# Fitting a nanobody to a helical face of Cya3

This site on the adenylate cyclase Cya3, from Roseobacteraceae, sets oily leucine and methionine side chains beside charged arginine, aspartate and glutamate. A binder has to shield the first kind from water while leaving the second either solvated or paired with polar partners. All structures and effects on binding described here are computed, not measured.

Target sequence: MGWLEVYADRPAEAFGHFEHAMRLSPLDPMNFNNLVGMASAHQISGGYGASADLFLRALMERPSAFWIHRNLAPALLAAGRIDEAEVSKAALLKAYPDMTIRRYKEAMVFSPQALEGFSVYLRKLGIPEE

Starting nanobody (VHH): QVQLVESGGGLVQAGDSLRLSCAASGRTFSSYLMGWFRQAPGKERERVASIFLSSGSPDYADSVKGRFTISRDNAKRTLYLQMNTLKPEDTAVYYCAALGSSLEIYWGQGTQVTVSS

In silico complex, binder last:
């Protein structure tokens, strides 16, 4: 339910669904996915600081989820957390050395408007277009 | 390199309180986020609480909200978990964790908390 609202660019509706799911099932493996979903919803709505913090909590819960850096790095930069963004970018490129803006857009299931918004910050971090 | 050492665990009765401490040490210590996790026998490790060191913003698993309080002392590089109104289901090994500024995670060795009825 919450992820459908994120994919449809309806972050306000998504927040309630993710928070409710986490409250009902705190030990559920899906709590990681709910953290990422809430972080993504904040990112779409321009809440970049809140987004970054939620992605960081998700990484603490599942440190091997290197793919989070695809969203964390641009969220950190958009929040003005430049040194943190560069560290996240380095982790991203270590896990995905041939990452490009094109590959990022192909791998993500966000709207074209959201993907272009995130890509602005990936481009500012120096991620190549192709 | 960061080393994390937990203390304050022990055997207590239901309804008792305990305070866990986690001392962080190393050549250079810098962390965005610290937290407590726990693992009961035969179960997966679960988040208990976490706190951002800069803002002091805490987060809690629903099972401990209102009973546990996470806090930090940045000058002493120490993380605390105040555990009130302990229940037998809180019995677990409690681990301190830190997400460093290079986004690597560090774990302590754990401290046993046993709550008898």
């Amino acid at each position: 339910m919450g992820w459908l609202e994120v994919y449809a660019d309806r972050p306000a509706e998504a927040f309630g669904h993710f928070e409710h799911a986490m409250r009902l099932s705190p030990l559920d493996p899906m709590n990681f996915n709910n953290l990422v979903g809430m972080a993504s919803a904040h990112q779409i709505s321009g809440g970049y600081g809140a987004s970054a913090d939620l992605f960081l909590r998700a990484l603490m819960e599942r440190p091997s989820a290197f793919w989070i850096h695809r969203n964390l790095a641009p969220a950190l930069l958009a929040a003005g957390r430049i040194d943190e963004a560069e560290v996240s970018k380095a982790a991203l490129l270590k896990a995905y050395p041939d990452m490009t803006i094109r590959r990022y857009k192909e791998a993500m299931v966000f709207s074209p408007q959201a993907l272009e918004g995130f890509s602005v910050y990936l481009r500012k971090l120096g991620i190549p277009e192709e | 390199q960061v080393q994390l050492v937990e203390s304050g665990g022990g055997l207590v009765q239901a309804g008792d309180s305990l305070r866990l401490s986690c001392a962080a040490s190393g050549r250079t210590f810098s962390s965005y986020l610290m937290g407590w996790f726990r693992q009961a026998p035969g179960k997966e490790r679960e988040r208990v609480a976490s706190i951002f060191l800069s803002s002091g913003s805490p987060d809690y698993a629903d099972s401990v909200k209102g009973r546990f309080t996470i806090s930090r002392d940045n000058a002493k590089r120490t993380l605390y978990l105040q555990m009130n109104t302990l229940k037998p289901e809180d019995t677990a090994v409690y681990y301190c964790a830190a997400l460093g500024s290079s986004l690597e995670i560090y774990w302590g060795q754990g401290t046993q908390v046993t709550v008898s009825s």

Residues are numbered sequentially along each chain, not by an antibody scheme. Each candidate is made from the reference, the best design so far, and compared with it. Its mutations carry forward only if it becomes the new reference.

## The binding loops and the target's helices

Q: What does S102R do in the binder's CDR3 loop?

A: Predicted binding is essentially unchanged, and the starting design remains the reference. Ser102 only grazes the target's Val87, and so does arginine. The added length and positive charge find no new partner.

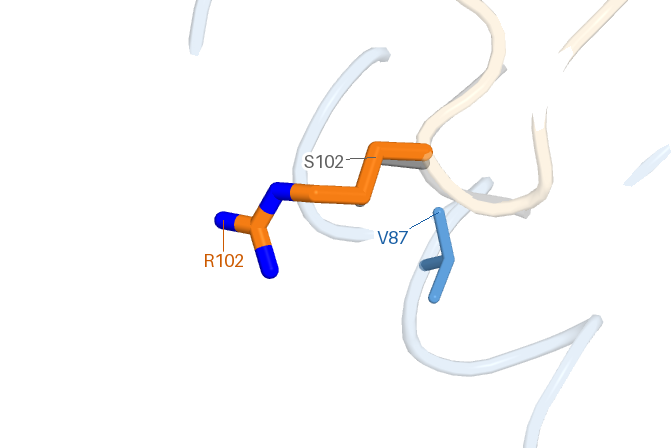
S102R beside target Val87, with the old side chain in gray, the new one in orange and the target in blue. Each close-up shows one of several predicted models, with close polar atoms joined by dashes; the text follows the consensus of the predictions, so the two can differ.

Q: How does S57K, in CDR2, fare?

A: It is predicted to bind worse and is dropped. Serine and lysine both make a backbone hydrogen bond with the target's Arg57, so the contacts alone do not explain the loss. A positive lysine may be unwelcome so near a positive arginine.

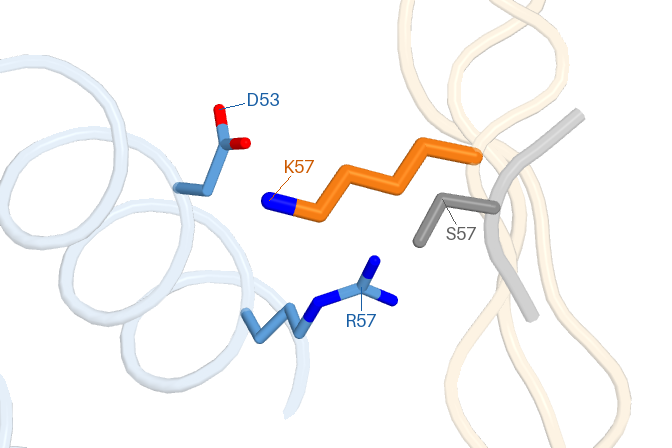
S57K with target Asp53 and Arg57.

Q: What follows from Y32Q/S101T, spanning CDR1 and CDR3?

A: Predicted affinity rises, and this candidate becomes the reference. The binder's Tyr32 rests against the target's Glu84, whereas Gln32 lightly meets Leu56, Arg81 and Glu84. Thr101 skims the target's Val87 just as serine does. A flexible amide may suit these charged neighbors better than a ring, but neither mutation is tested alone, so the gain belongs to the pair.

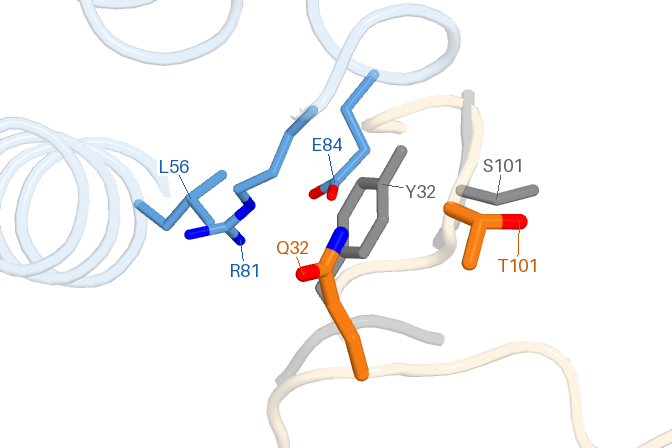
Y32Q/S101T with target Leu56, Arg81 and Glu84.

## CDR3 near target Met60, Pro63 and Val87

Q: Does moving a side-chain branch with I105L matter?

A: The mutation is predicted to be harmless but brings no clear gain, so the reference stands. Both isomers lie against the target's Met60 and Pro63, a nonpolar patch that seems to accept either shape.

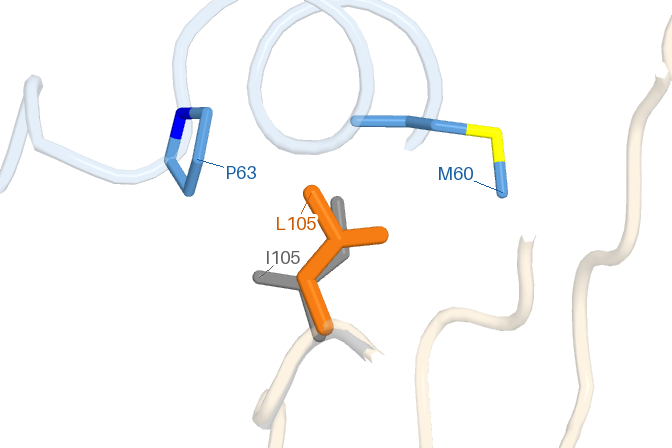
I105L with target Met60 and Pro63.

Q: What happens when S54K/S102R adds positive charge to CDR2 and CDR3?

A: Predicted affinity stays about level, and the pair is not kept. Neither serine nor lysine at 54 holds a lasting contact, and position 102 still just brushes the target's Val87. Elsewhere, the binder's Asp62 loses its packing against the target's Arg23 and its hydrogen bond to that residue's backbone, with no evident net cost.

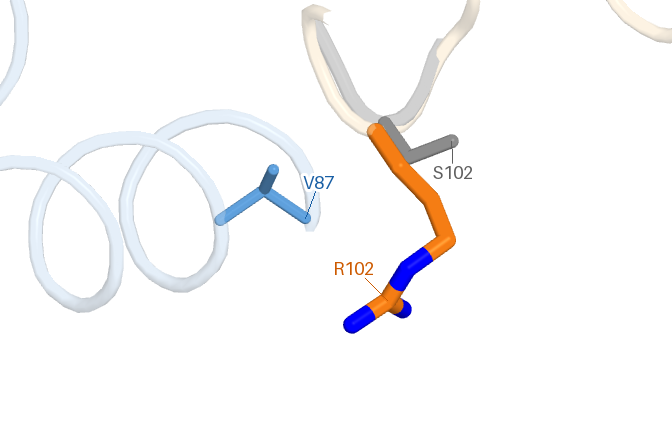
The S102R mutation of this pair, with target Val87.

Q: How does S102R behave alone, now that the reference carries Gln32 and Thr101?

A: Predicted binding is again about the same, and the reference keeps Ser102. Either side chain makes only glancing contact with the target's Val87, which offers nothing to pair with a charge.

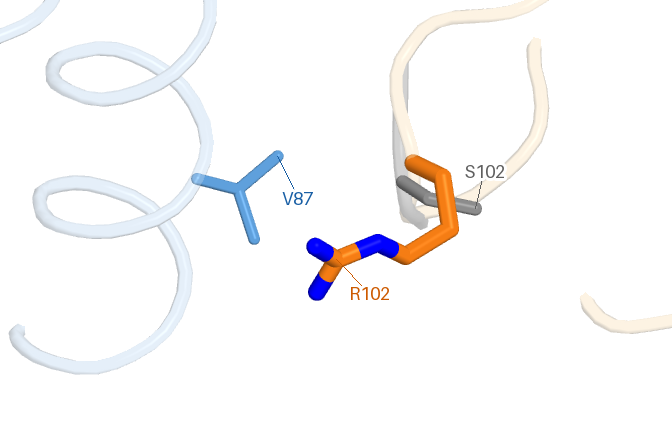
S102R beside target Val87.

## CDR1 and CDR2 along target Leu56, Arg57 and Met60

Q: F52Y adds a hydroxyl to a CDR2 ring. What is the effect?

A: Predicted affinity falls sharply, and Phe52 stays. The phenylalanine lies across the target's Asp53, Leu56 and Arg57, while the tyrosine candidate cannot be placed reliably on the target. The hydroxyl may lack room or a hydrogen-bond partner, though there are no trustworthy new contacts to confirm this.

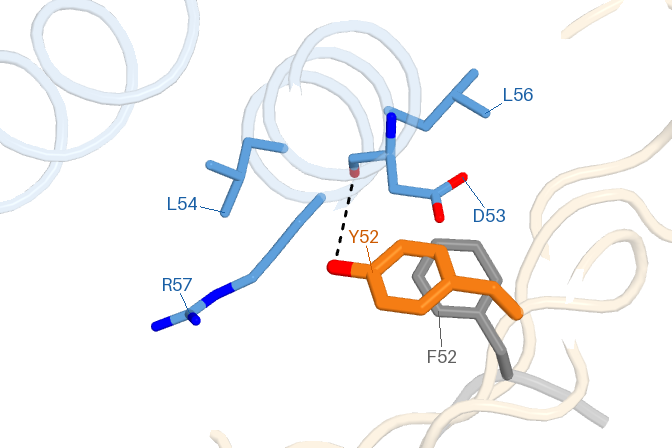
F52Y with target Asp53, Leu54, Leu56 and Arg57.

Q: What comes of rewriting a stretch of CDR1 with Q32N/L33Y/M34L?

A: This candidate is predicted to bind far worse and is discarded. In the reference, Leu33 nestles against the target's Leu56, Arg57 and Met60, while Gln32 and Met34 make only light contact. The mutated binder has no dependable modelled position. Crowding by the larger tyrosine is a plausible cause, but the three mutations cannot be separated.

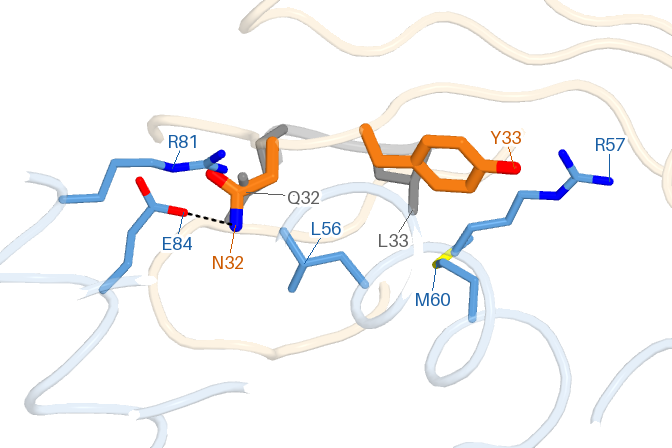
L33Y and Q32N with target Leu56, Arg57, Met60, Arg81 and Glu84.

Q: How does the design respond to a negative charge from M34E?

A: Predicted binding is more or less unchanged, so Met34 remains. Methionine and glutamate alike scarcely reach the target's Met60. The binder's Glu44 gains contact with the target's Pro29, and its Leu99 with Met60, which shows that added contacts need not raise predicted affinity.

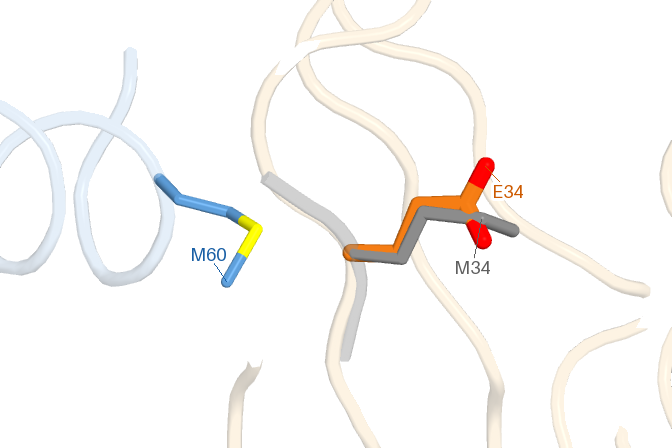
M34E with target Met60.

Q: What does I51M/F52L/P58G do in CDR2?

A: Predicted binding is greatly reduced, and the reference holds. Ile51 and Pro58 only skim the target's Arg57, whereas Phe52 covers parts of Asp53, Leu56 and Arg57. No reliable arrangement emerges for the mutated complex. Losing the flat ring could matter, as could loosening the backbone with glycine, but neither is isolated here.

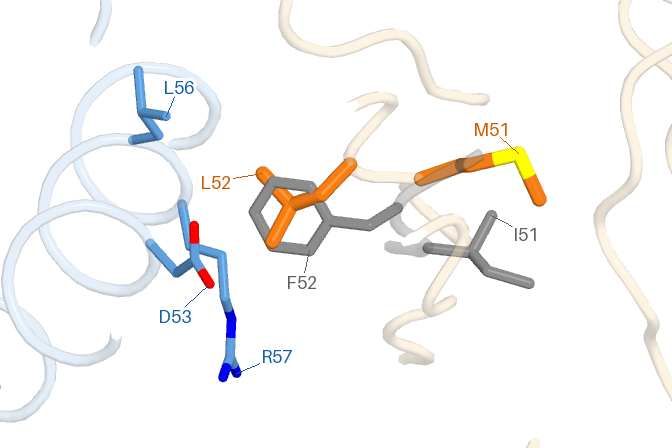
F52L and I51M with target Asp53, Leu56 and Arg57.

## CDR3 and the neighboring CDR1

Q: What happens when two earlier mutations meet in M34E/I105L?

A: Together they are predicted to be roughly neutral, and the candidate is not adopted. Position 34 still grazes the target's Met60. Leu105 keeps isoleucine's contact with Pro63 but not the one with Met60. The binder's Asp62 also loses its contact with the target's Pro26, and Leu103 with Ser88, suggesting some slack in these parts of the interface.

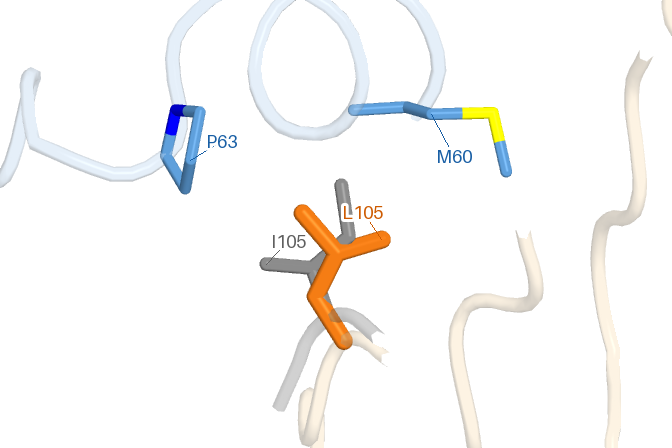
The I105L mutation of this pair, with target Met60 and Pro63.

Q: S102M offers the target's Val87 a nonpolar neighbor. What results?

A: Predicted affinity hardly moves, and the reference is retained. Methionine settles against Val87, which serine only brushes. The pairing is chemically sensible, yet the closer contact brings no clear predicted benefit.

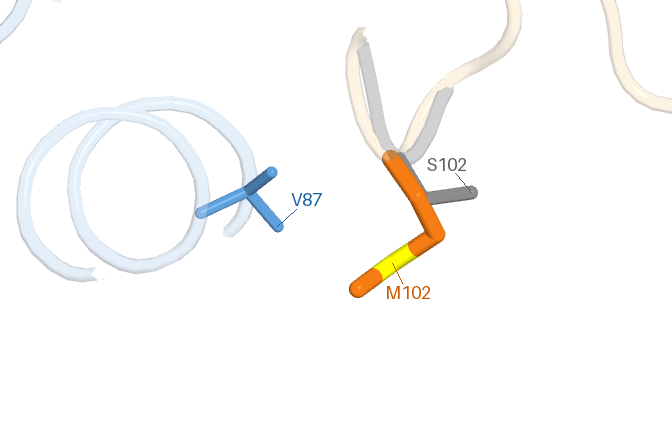
S102M with target Val87.

Q: How does G100T/S102R/I105L fare in CDR3?

A: It is predicted to bind better and becomes the reference. The contacts do not show why: position 100 has no stable target partner before or after, 102 still skims the target's Val87, and 105 still rests on Met60 and Pro63. S102R and I105L are each about neutral alone. Threonine might restrain the loop more than glycine does, but G100T is not tested alone and the gain may need the combination.

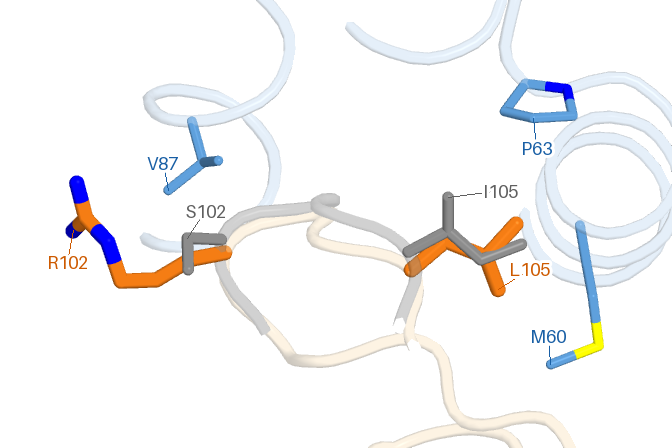
I105L and S102R with target Met60, Pro63 and Val87.

Q: What is the effect of S31I in CDR1?

A: Predicted affinity is higher, and Ile31 joins the reference. Neither serine nor isoleucine here stays in contact with the target. Elsewhere, the binder's Gln32 gains a hydrogen bond to the target's Glu84, Ser50 a backbone hydrogen bond with Arg57, and Leu99 contact with Met60. The effect is probably indirect, perhaps a shift in how the loops sit.

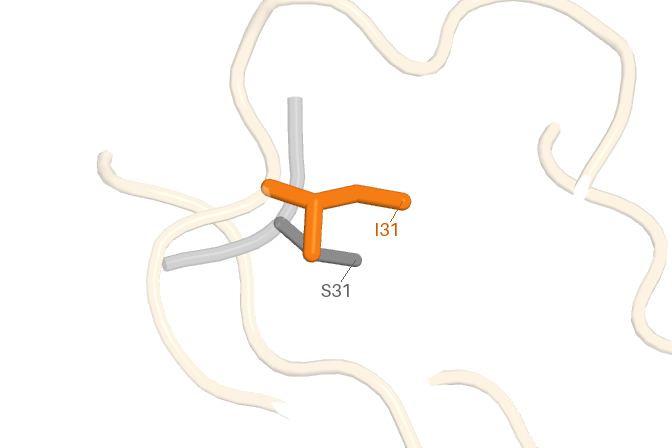
S31I, with no target residue near enough to be drawn.

## The binder's surface around target Arg57

Q: What does S50V/L103I do across CDR2 and CDR3?

A: Predicted affinity is much lower, and the pair is rejected. Ser50 hydrogen-bonds with the target's Arg57, whereas valine has no hydroxyl and merely grazes Arg57 and Met60. Ile103 keeps leucine's contacts with the target's Val87 and Ser88 and adds Leu56 and His69.

Meanwhile, the binder's Leu33 and Phe52 lose their packing against Leu56, and its Ser57 loses the backbone hydrogen bond with Arg57. That arginine gains a salt bridge to the binder's Asp59 but also lies near the binder's like-charged Arg47. Disruption of this network is a likely cause, though neither mutation can be blamed alone.

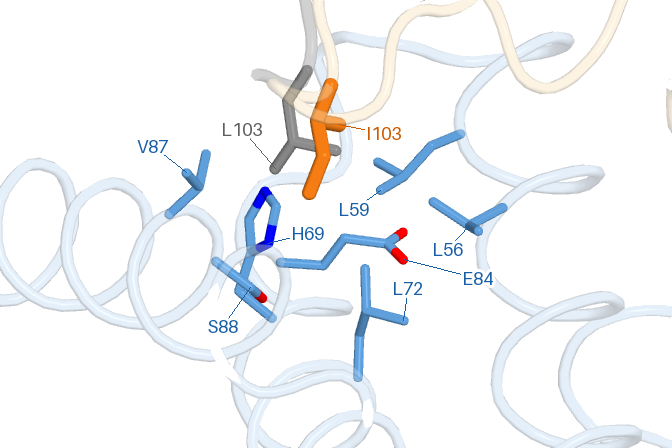
L103I with target Leu56, His69, Val87, Ser88 and nearby residues.

Q: How do two isoleucines, introduced by L33I/P58I, affect the design?

A: They are predicted to be very harmful together and are not kept. Ile33 retains leucine's contacts with the target's Leu56 and Met60 but loses Arg57, which position 58 only brushes either way. The binder's Ser50 also loses its backbone hydrogen bond with Arg57. Altered branching at 33, loss of proline at 58, or both may loosen the fit around that arginine.

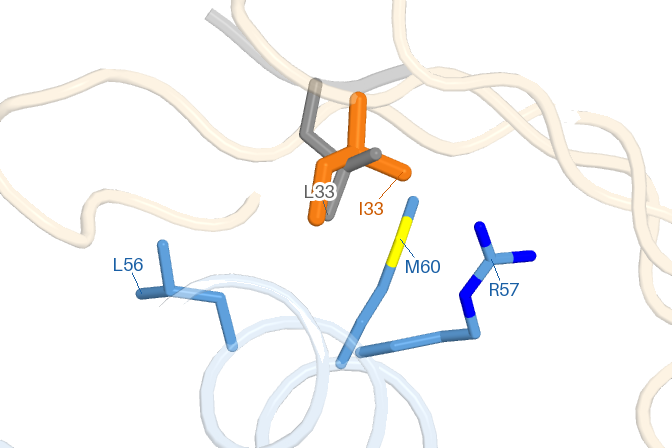
L33I with target Leu56, Arg57 and Met60.

Q: What does P58A do by itself?

A: Predicted binding is effectively unchanged, and Pro58 stays. Alanine, like proline, sits at the fringe of the target's Arg57, while the binder's Glu46 gains contact with the target's Leu27. Proline itself therefore seems dispensable, although that does not prove glycine or isoleucine would be tolerated.

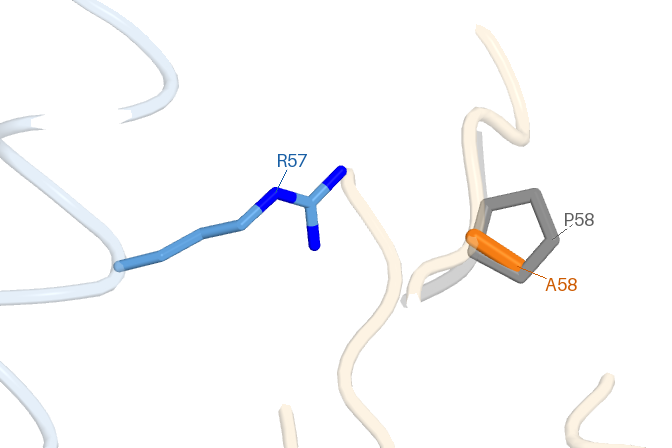
P58A with target Arg57.

Q: What follows when L33N/S57L/L105F alters all three loops?

A: Predicted affinity falls steeply, and the reference stands. In the reference, Leu33 meets the target's Leu56, Arg57 and Met60, Ser57 makes a backbone hydrogen bond with Arg57, and Leu105 covers Met60 and Pro63. The candidate's placement is too uncertain to read new contacts. A polar asparagine may suit the largely nonpolar seat of Leu33 poorly, but the added bulk at 57 or 105 could also contribute.

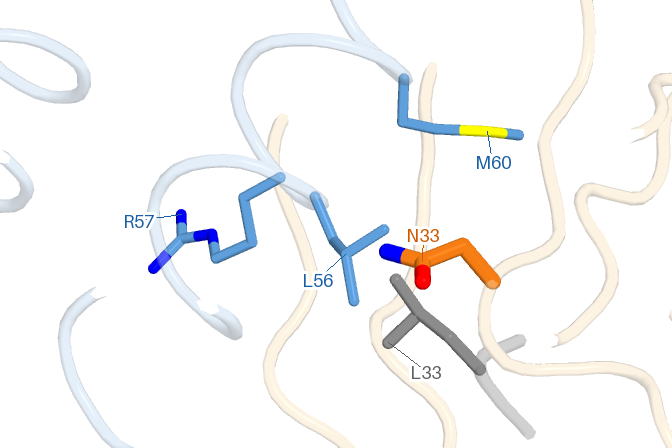
L33N with target Leu56, Arg57 and Met60.

## The whole interface

The best design carries S31I/Y32Q/G100T/S101T/S102R/I105L. It is predicted to bind far better than the starting nanobody, and its interface is modelled with confidence.

Final sequence: QVQLVESGGGLVQAGDSLRLSCAASGRTFSIQLMGWFRQAPGKERERVASIFLSSGSPDYADSVKGRFTISRDNAKRTLYLQMNTLKPEDTAVYYCAALTTRLELYWGQGTQVTVSS

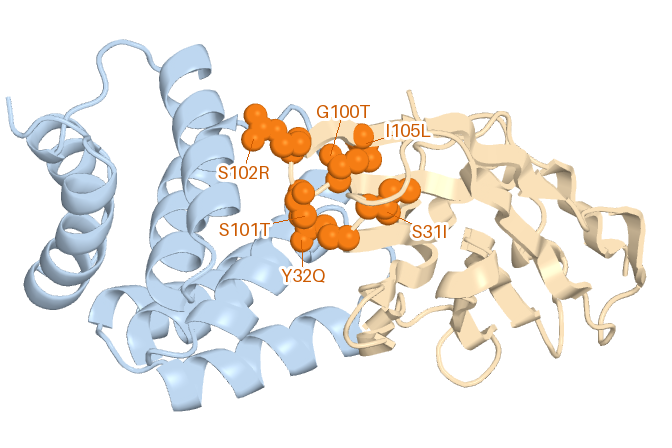
The final complex, with the target in pale blue, the binder in pale orange and side chains that differ from the start as orange spheres.

The predictions favor a binder that preserves a close fit around the target's Leu56, Arg57 and Met60. That means leucine at binder position 33, phenylalanine at 52, and small serines at the hydrogen-bonding positions 50 and 57. Single mutations support this directly at 52 and 57, while the case for 33 and 50 rests on combined changes. The framework also takes part, though it goes unmutated: Phe37 meets the target's Met60 and Glu61, Arg47 forms a salt bridge with Glu61, and Asp62 hydrogen-bonds to the backbone of Arg23.

Around this core, the favored design uses a polar Gln32 to hydrogen-bond with the target's Arg81 and Glu84. Its aliphatic Leu99, Leu103 and Leu105 cover nonpolar surface on the target's Leu56, Met60, Pro63 and Val87, with isoleucine about as suitable as leucine at 105. The predicted gains come from mutations in CDR1 and CDR3 outside the core, including one that acts without a lasting target contact.

The predictions argue against tyrosine at binder position 52, lysine at 57, and combinations that replace Leu33 or disturb the hydrogen bonds to the target's Arg57. They favor leaving that center intact and varying the loop positions around it.